User: The target is a flavodoxin family protein from Agathobaculum sp.

Target sequence: MDIKKVTGVYFSPAGSTKTVVETTVDELARLFKAECRYISLNTPSDRAQEYQFTPDELVVFGCPVYAGRLPNKISPDFARCLHGEGTPAVALVTYGGRAYDNALAEMCELLTKNNFKPAAGG

Starting binder: SKALLLRAKNKKGKVVAEMAMDEDTGLPAFAKKAKPKKVEESKLSKKQKQYVKIFKKIVKKLVKKGVIPADPDDPDSPKGFDENEDFEVFSD

Modelled complex:
Amino acid sequence: MDIKKVTGVYFSPAGSTKTVVETTVDELARLFKAECRYISLNTPSDRAQEYQFTPDELVVFGCPVYAGRLPNKISPDFARCLHGEGTPAVALVTYGGRAYDNALAEMCELLTKNNFKPAAGG
Amino acid sequence: SKALLLRAKNKKGKVVAEMAMDEDTGLPAFAKKAKPKKVEESKLSKKQKQYVKIFKKIVKKLVKKGVIPADPDDPDSPKGFDENEDFEVFSD
């Protein structure tokens, strides 16, 4: 399927995850000659909405890692508000080491449950 | 399908950015489960070289913006990357 849009979706209270996601989205959109857009999930009202994605979008999802895991109070909100339709997704976590591997696996599992096709992350 | 694994390391050898790319689709791929083989960039196909270039551009832009990863445990955490030293390419 040709990618028509690259969408960044992030929780980024300090702003660094936002920058990572937006930079990645910008470069991927140029590669696919696609439109780009960004969705902030920083506030509870952002996460109270429902977001449906299509199979011709690539979604770049970014979240910081807290104590080797996704933020406990934020993960349920992501699972509730983000809905794919066989949509390819990239998972980005900030911070490295063995702890980020667990957060990536957790994010990919969440995305798979919500009808995304997780590709990979860094 | 085949995947390339791309890594950027800081001066202490810690991986600070990592991405896998599916050659067939050009989409990021999940490649953590394999032990990939290191590959010289000069031996990559034209398509593979394009993916490496995009990853390097992303990482360099993140370094310029001051967000690529400050490792709190590494006082030499990267202020910039050298294209010839700090990026590694692996294949399945």

Advisor: Every structure here is predicted, and every verdict on binding is computed from those structures rather than measured.

User: What does Ala20Pro/Lys57Leu/Val67Gln do in the binder?

Advisor: It is predicted to impair binding, so the starting design remains the template. The mutant cannot be placed reliably on the target. In the template, Lys57 forms a salt bridge with the target's Glu27, which leucine cannot make, and Val67 rests against the target's Ser16 and Thr19. Proline also removes a backbone hydrogen-bond donor from the binder's second strand. Any of these could contribute.

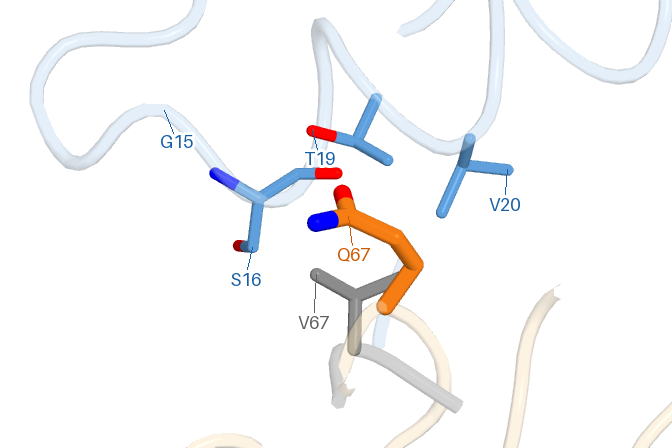
Val67Gln overlaid on the template's pose near target Ser16 and Thr19, with the old side chain gray, the new one orange and target residues blue. Here and below, any dashes link polar atoms that lie close in one sampled model; a bond that most other predictions lack is treated as absent in the text.

User: And Thr25Val?

Advisor: Predicted affinity is about unchanged, and the template stays. The threonine, in a loop, has no stable contact with the target. The binder repositions, but the similarly sized valine only grazes the target's Lys117.

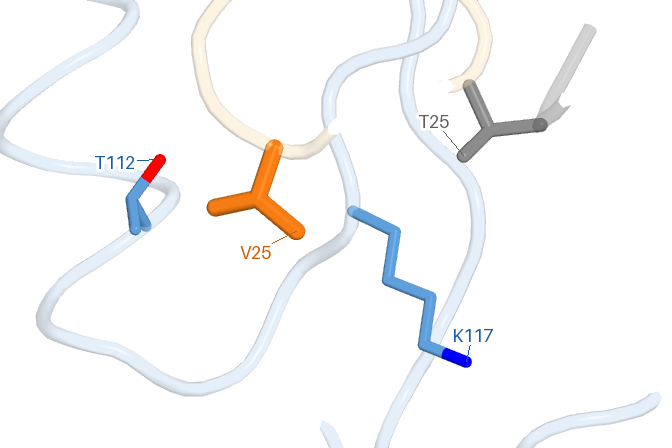
Thr25Val with target Thr112 and Lys117.

User: What about Pro28Phe?

Advisor: This swap is predicted to be neutral and is not kept. The loop proline sits against the target's Val90, whereas phenylalanine only brushes Val90, Pro118 and Ala119. The binder moves and its Tyr51 meets the target's Leu31, perhaps offsetting the looser fit.

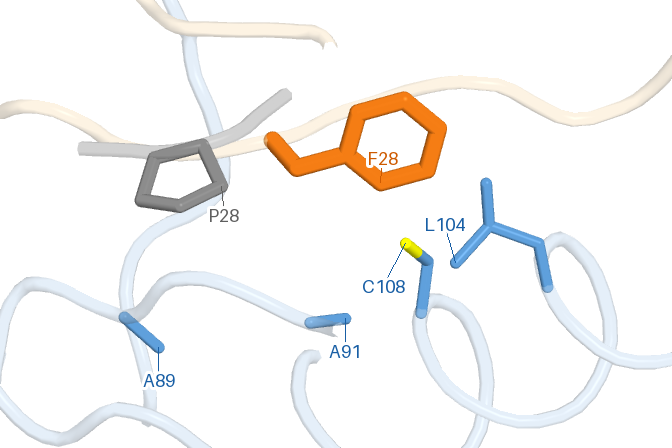
Pro28Phe with target Ala89, Ala91, Leu104 and Cys108.

User: How does Ala29Leu/Lys32Asn/Val67His fare?

Advisor: It scores below the template and is dropped, with no dependable binding mode. All three are loop positions. Originally, Ala29 skims the target's Ala119 and Ala120, Lys32 has no regular partner, and Val67 lies against the target's Ser16 and Thr19. The larger leucine or histidine may fit poorly, but their effects cannot be separated.

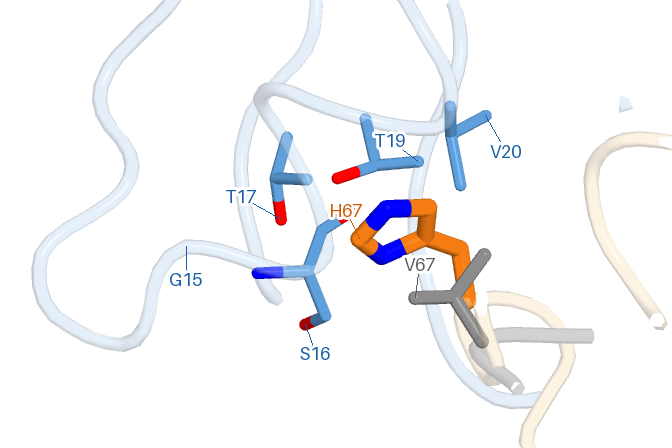
Val67His overlaid on the template's pose near target Ser16, Thr19 and Val20.

User: What happens with Ala17Leu?

Advisor: Predicted affinity increases, and this mutant becomes the template. Neither side chain at this second-strand position makes lasting contact with the target, so the contacts do not explain the gain.

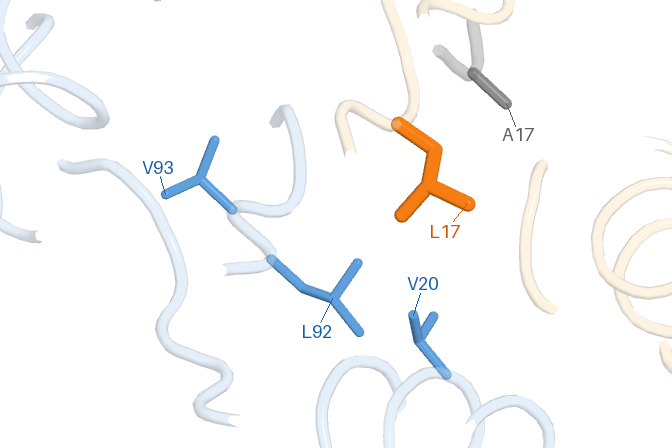
Ala17Leu with target Val20, Leu92 and Val93.

User: And Met19Ala/Glu23Gly/Lys47Met?

Advisor: It scores level with the template and is not adopted. Strand residue 19 trades a faint contact with the target's Thr24 for faint ones with Ala91, Leu92 and Leu104. The new loop glycine grazes the target's Pro118, and helix position 47 stays unengaged. The binder settles differently, with its Val16 and Glu18 forming backbone hydrogen bonds to the target's Tyr95 and Val93, yet without a net predicted gain.

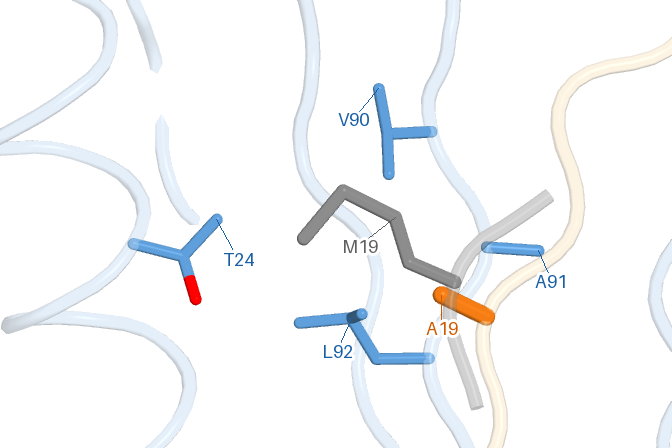
Met19Ala with target Thr24, Val90, Ala91 and Leu92.

User: What does Lys14Phe do?

Advisor: It is predicted to be neutral, so the template stands. The loop lysine leans on the target's Tyr95, while phenylalanine leans on Arg98 instead, apparently an even exchange.

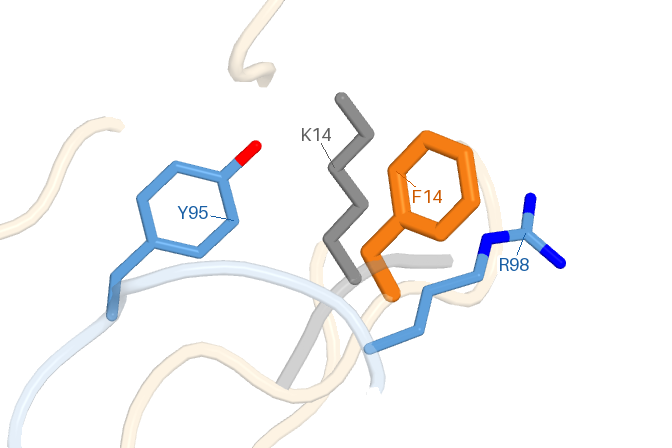
Lys14Phe with target Tyr95 and Arg98.

User: How about Met19Lys/Tyr51Leu/Lys65Arg?

Advisor: Predicted affinity decreases sharply, and the mutant, which has no reliable placement, is discarded. In the template, Met19 lightly touches the target's Thr24, while the first helix sets Tyr51 against the target's Leu31 and Lys65 against its Thr19. A charge at 19 or the missing aromatic ring at 51 could be costly, but no swap is isolated.

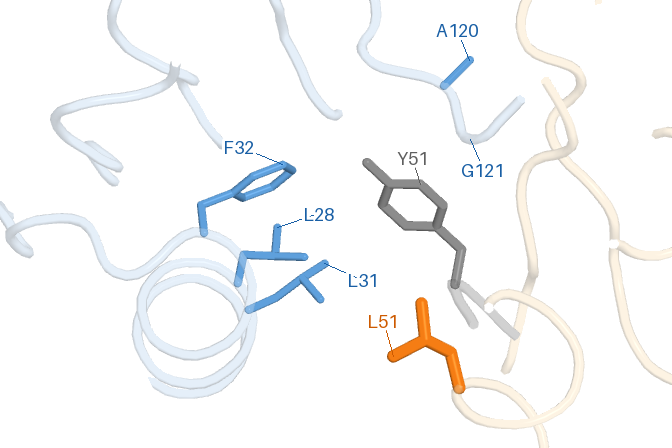
Tyr51Leu overlaid on the template's pose near target Leu28, Leu31 and Phe32.

User: And Lys61Trp?

Advisor: This swap is predicted to be strongly deleterious and is rejected. The helix lysine lies along the target's Thr23 and forms a salt bridge with Glu27, despite the like-charged Arg30 nearby. Tryptophan leaves no trustworthy pose, plausibly because it removes that charge pair and adds a bulky ring.

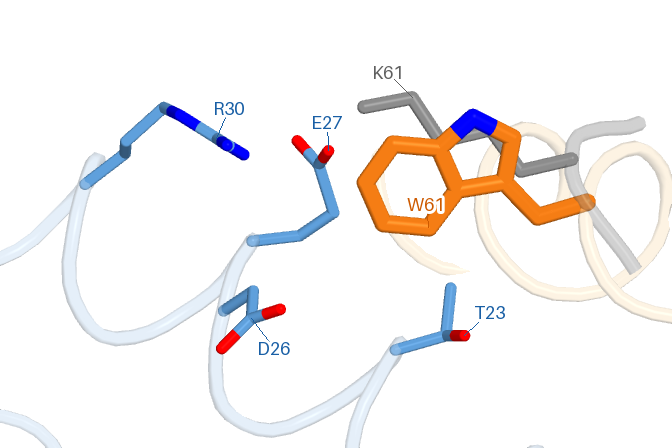
Lys61Trp overlaid on the template's pose near target Thr23, Glu27 and Arg30.

User: What about Ala20Glu?

Advisor: It is predicted to impair binding, leaving the template as it is. The binder shifts, but neither side chain at this strand position holds a consistent target contact, so the cause is unclear.

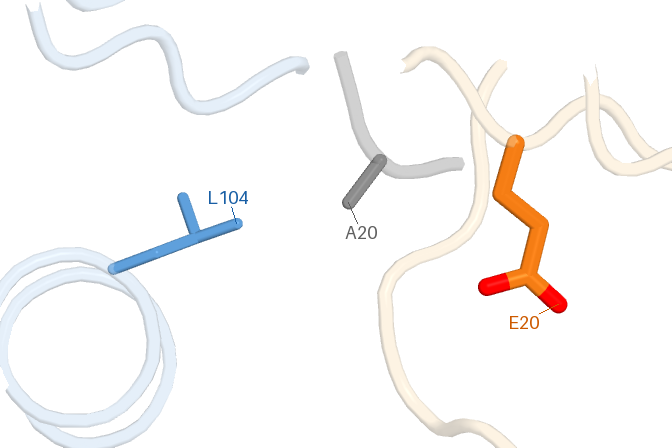
Ala20Glu with target Leu104.

User: How does Ile58Lys do?

Advisor: It scores far below the template and is set aside. The helix isoleucine nestles against the target's Thr24 and Glu27. Lysine might seem a good partner for that glutamate, but no convincing complex emerges, suggesting that this spot needs nonpolar packing rather than another charge.

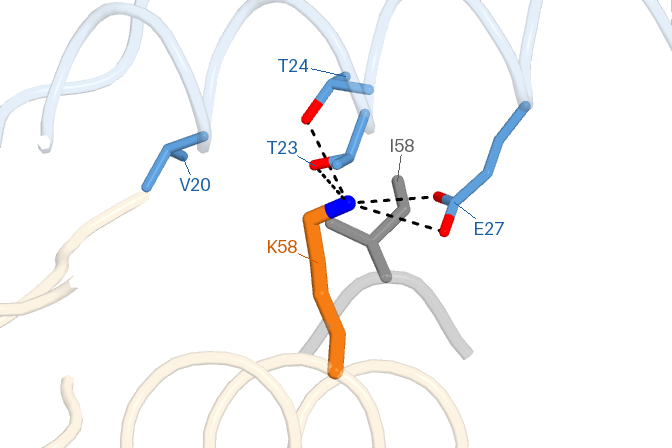
Ile58Lys with target Val20, Thr23, Thr24 and Glu27.

User: And Lys65Glu?

Advisor: Predicted affinity decreases, so the lysine stays. It rests on the target's Thr19, which glutamate hardly reaches. The shorter side chain may account for the loss, and the reversed charge may add to it.

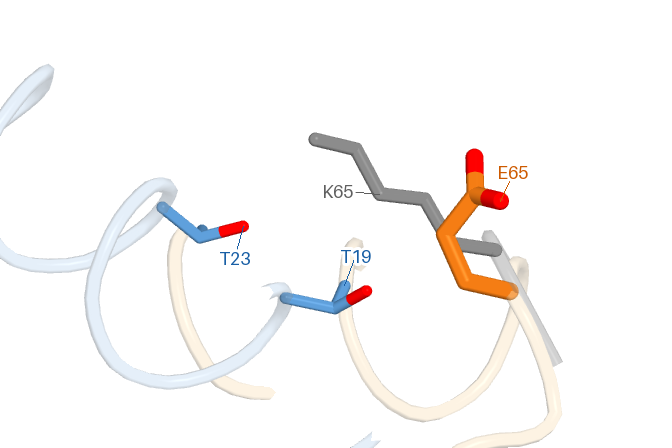
Lys65Glu with target Thr19 and Thr23.

User: What does Lys47Arg do?

Advisor: It is predicted to improve binding and joins Leu17 in the template. The helix lysine has no steady partner, while arginine lightly contacts the target's Leu31 and Phe32. The binder also moves, bringing its Leu27 against the target's Pro88 and its Pro28 against the target's Leu28 and Phe32. That extra hydrophobic packing may matter more than the arginine's own contacts.

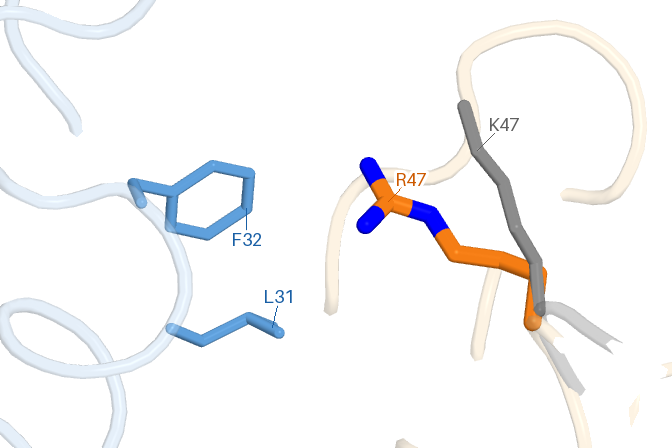
Lys47Arg with target Leu31 and Phe32.

User: What about Thr25Val/Ile58Val/Lys79Glu?

Advisor: This mutant scores far above the template and replaces it. Position 25, previously unengaged, now fits against the target's Met1, Leu58 and Pro88 and forms a backbone hydrogen bond with Ala89. Val58 keeps the isoleucine's contacts with the target's Thr24 and Glu27 and adds Thr23. Loop position 79 stays out of contact.

The binder reseats itself, and its Leu27 leaves the target's Ile3, Phe32 and Pro88. Its Val15 meets the target's Tyr95, its Leu17 meets Val20, and its Glu18 pairs backbones with Val93. Thr25Val alone was neutral on an earlier template, so the gain may depend on the combination.

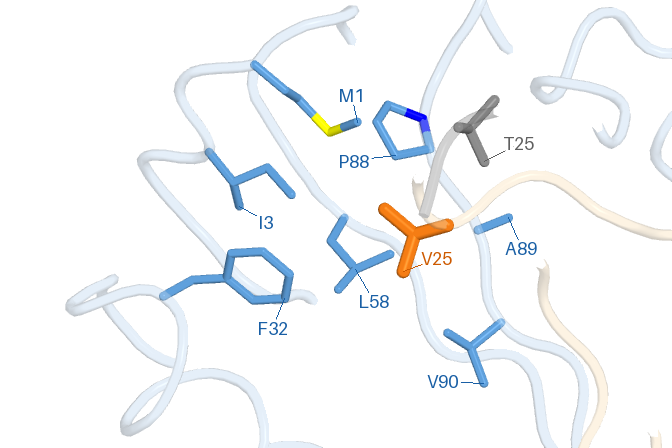
Thr25Val with target Met1, Leu58, Pro88 and Ala89.

User: And Val25Ala on that template?

Advisor: Predicted affinity holds about steady, and valine is retained. Alanine loses the target's Leu58 but keeps Met1, Pro88 and the backbone bond to Ala89, while the binder's Arg47 gains contact with the target's Phe32. In this pose, the backbone bond seems to matter more than the extra methyl groups.

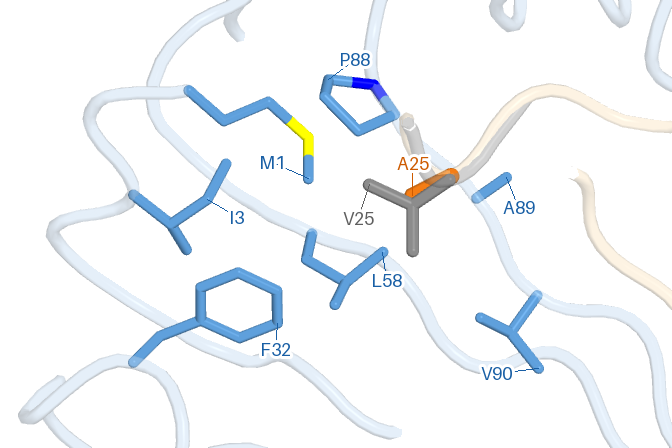
Val25Ala with target Met1, Leu58, Pro88 and Ala89.

User: How does Val15Ala/Tyr51Asp/Val67Ser fare?

Advisor: It is predicted to impair binding severely and is not kept. Ala15 still contacts the target's Tyr95, but Asp51 gives up the tyrosine's packing with Leu31, and Ser67 loses Ser16 and only skims Thr19. The binder shifts, and although its Lys61 gains packing with the target's Glu27, its Met21, Asp22 and Asp24 lose their respective holds on the target's Val90, Ala120 and Lys117. The two polar replacements are plausible causes, though neither is tested alone.

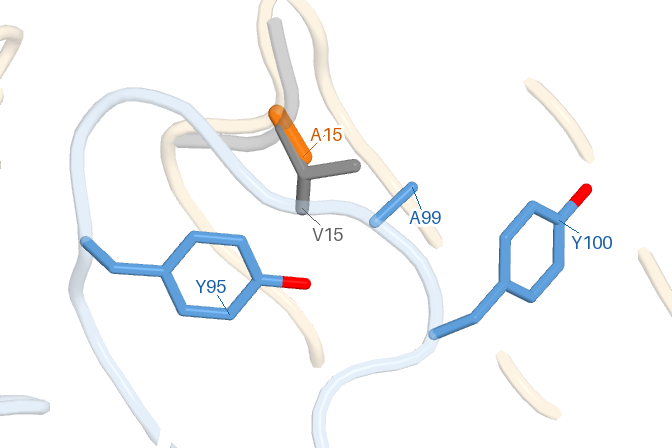
Val15Ala with target Tyr95, Ala99 and Tyr100.

User: And Met21Phe/Asp24Lys/Leu27Val?

Advisor: Predicted affinity decreases greatly, and the template is unchanged. Phe21 preserves the methionine's contact with the target's Val90, but Lys24 loses the hydrogen bond to Lys117. The binder's Leu27 fills a largely hydrophobic site formed by the target's Ala89, Val90, Ala91, Cys108, Leu111 and Thr112, with backbone bonds to Lys117 and Ala119. The shorter valine reaches only Cys108 and Glu109. Contacts from the binder's second strand to the target's Tyr95 and Val90 also go. The changes at 24 and 27 may both unsettle the loop.

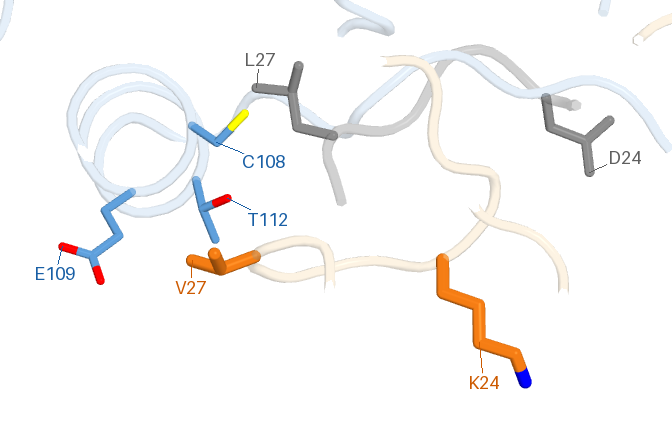
Leu27Val and Asp24Lys with target Cys108, Glu109 and Thr112.

User: Which design is best overall?

Advisor: The one carrying Ala17Leu/Thr25Val/Lys47Arg/Ile58Val/Lys79Glu, which scores far above the start and has a confidently predicted interface.

Final binder: SKALLLRAKNKKGKVVLEMAMDEDVGLPAFAKKAKPKKVEESKLSKRQKQYVKIFKKVVKKLVKKGVIPADPDDPDSPEGFDENEDFEVFSD

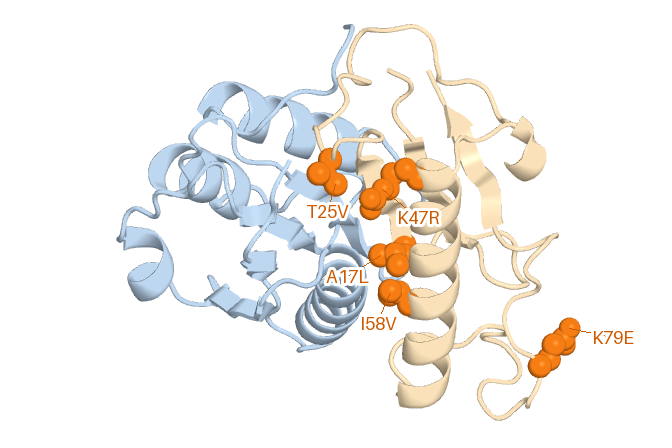
The final complex, with the target pale blue, the binder pale orange and the changed side chains as orange spheres.

User: So what does this target want from a binder?

Advisor: The predictions favor a strand that pairs with the target's own, with binder Val16, Glu18 and Ala20 bonding through their backbones to the target's Tyr95, Val93 and Ala91. Nonpolar Leu17, Met19 and Met21 pack alongside. In the following loop, they favor hydrogen bonds from Asp22 and Asp24, a small nonpolar residue at 25, and leucine at 27 to fill the site by the target's Cys108 and Leu111.

On the binder's helix, they favor Arg47, Tyr51 and Ile54 around the target's Leu31, a branched nonpolar residue at 58, lysines at 57 and 61 facing the target's Glu27, and lysine at 65. Val67, just beyond, covers the target's Ser16 and Thr19.

Single swaps argue against glutamate at binder positions 20 or 65, lysine at 58 and tryptophan at 61. Combined swaps suggest, less firmly, avoiding proline in the strand, lysine at 19 or 24, a shorter side chain at 27, loss of the ring at 51 and polar residues at 67.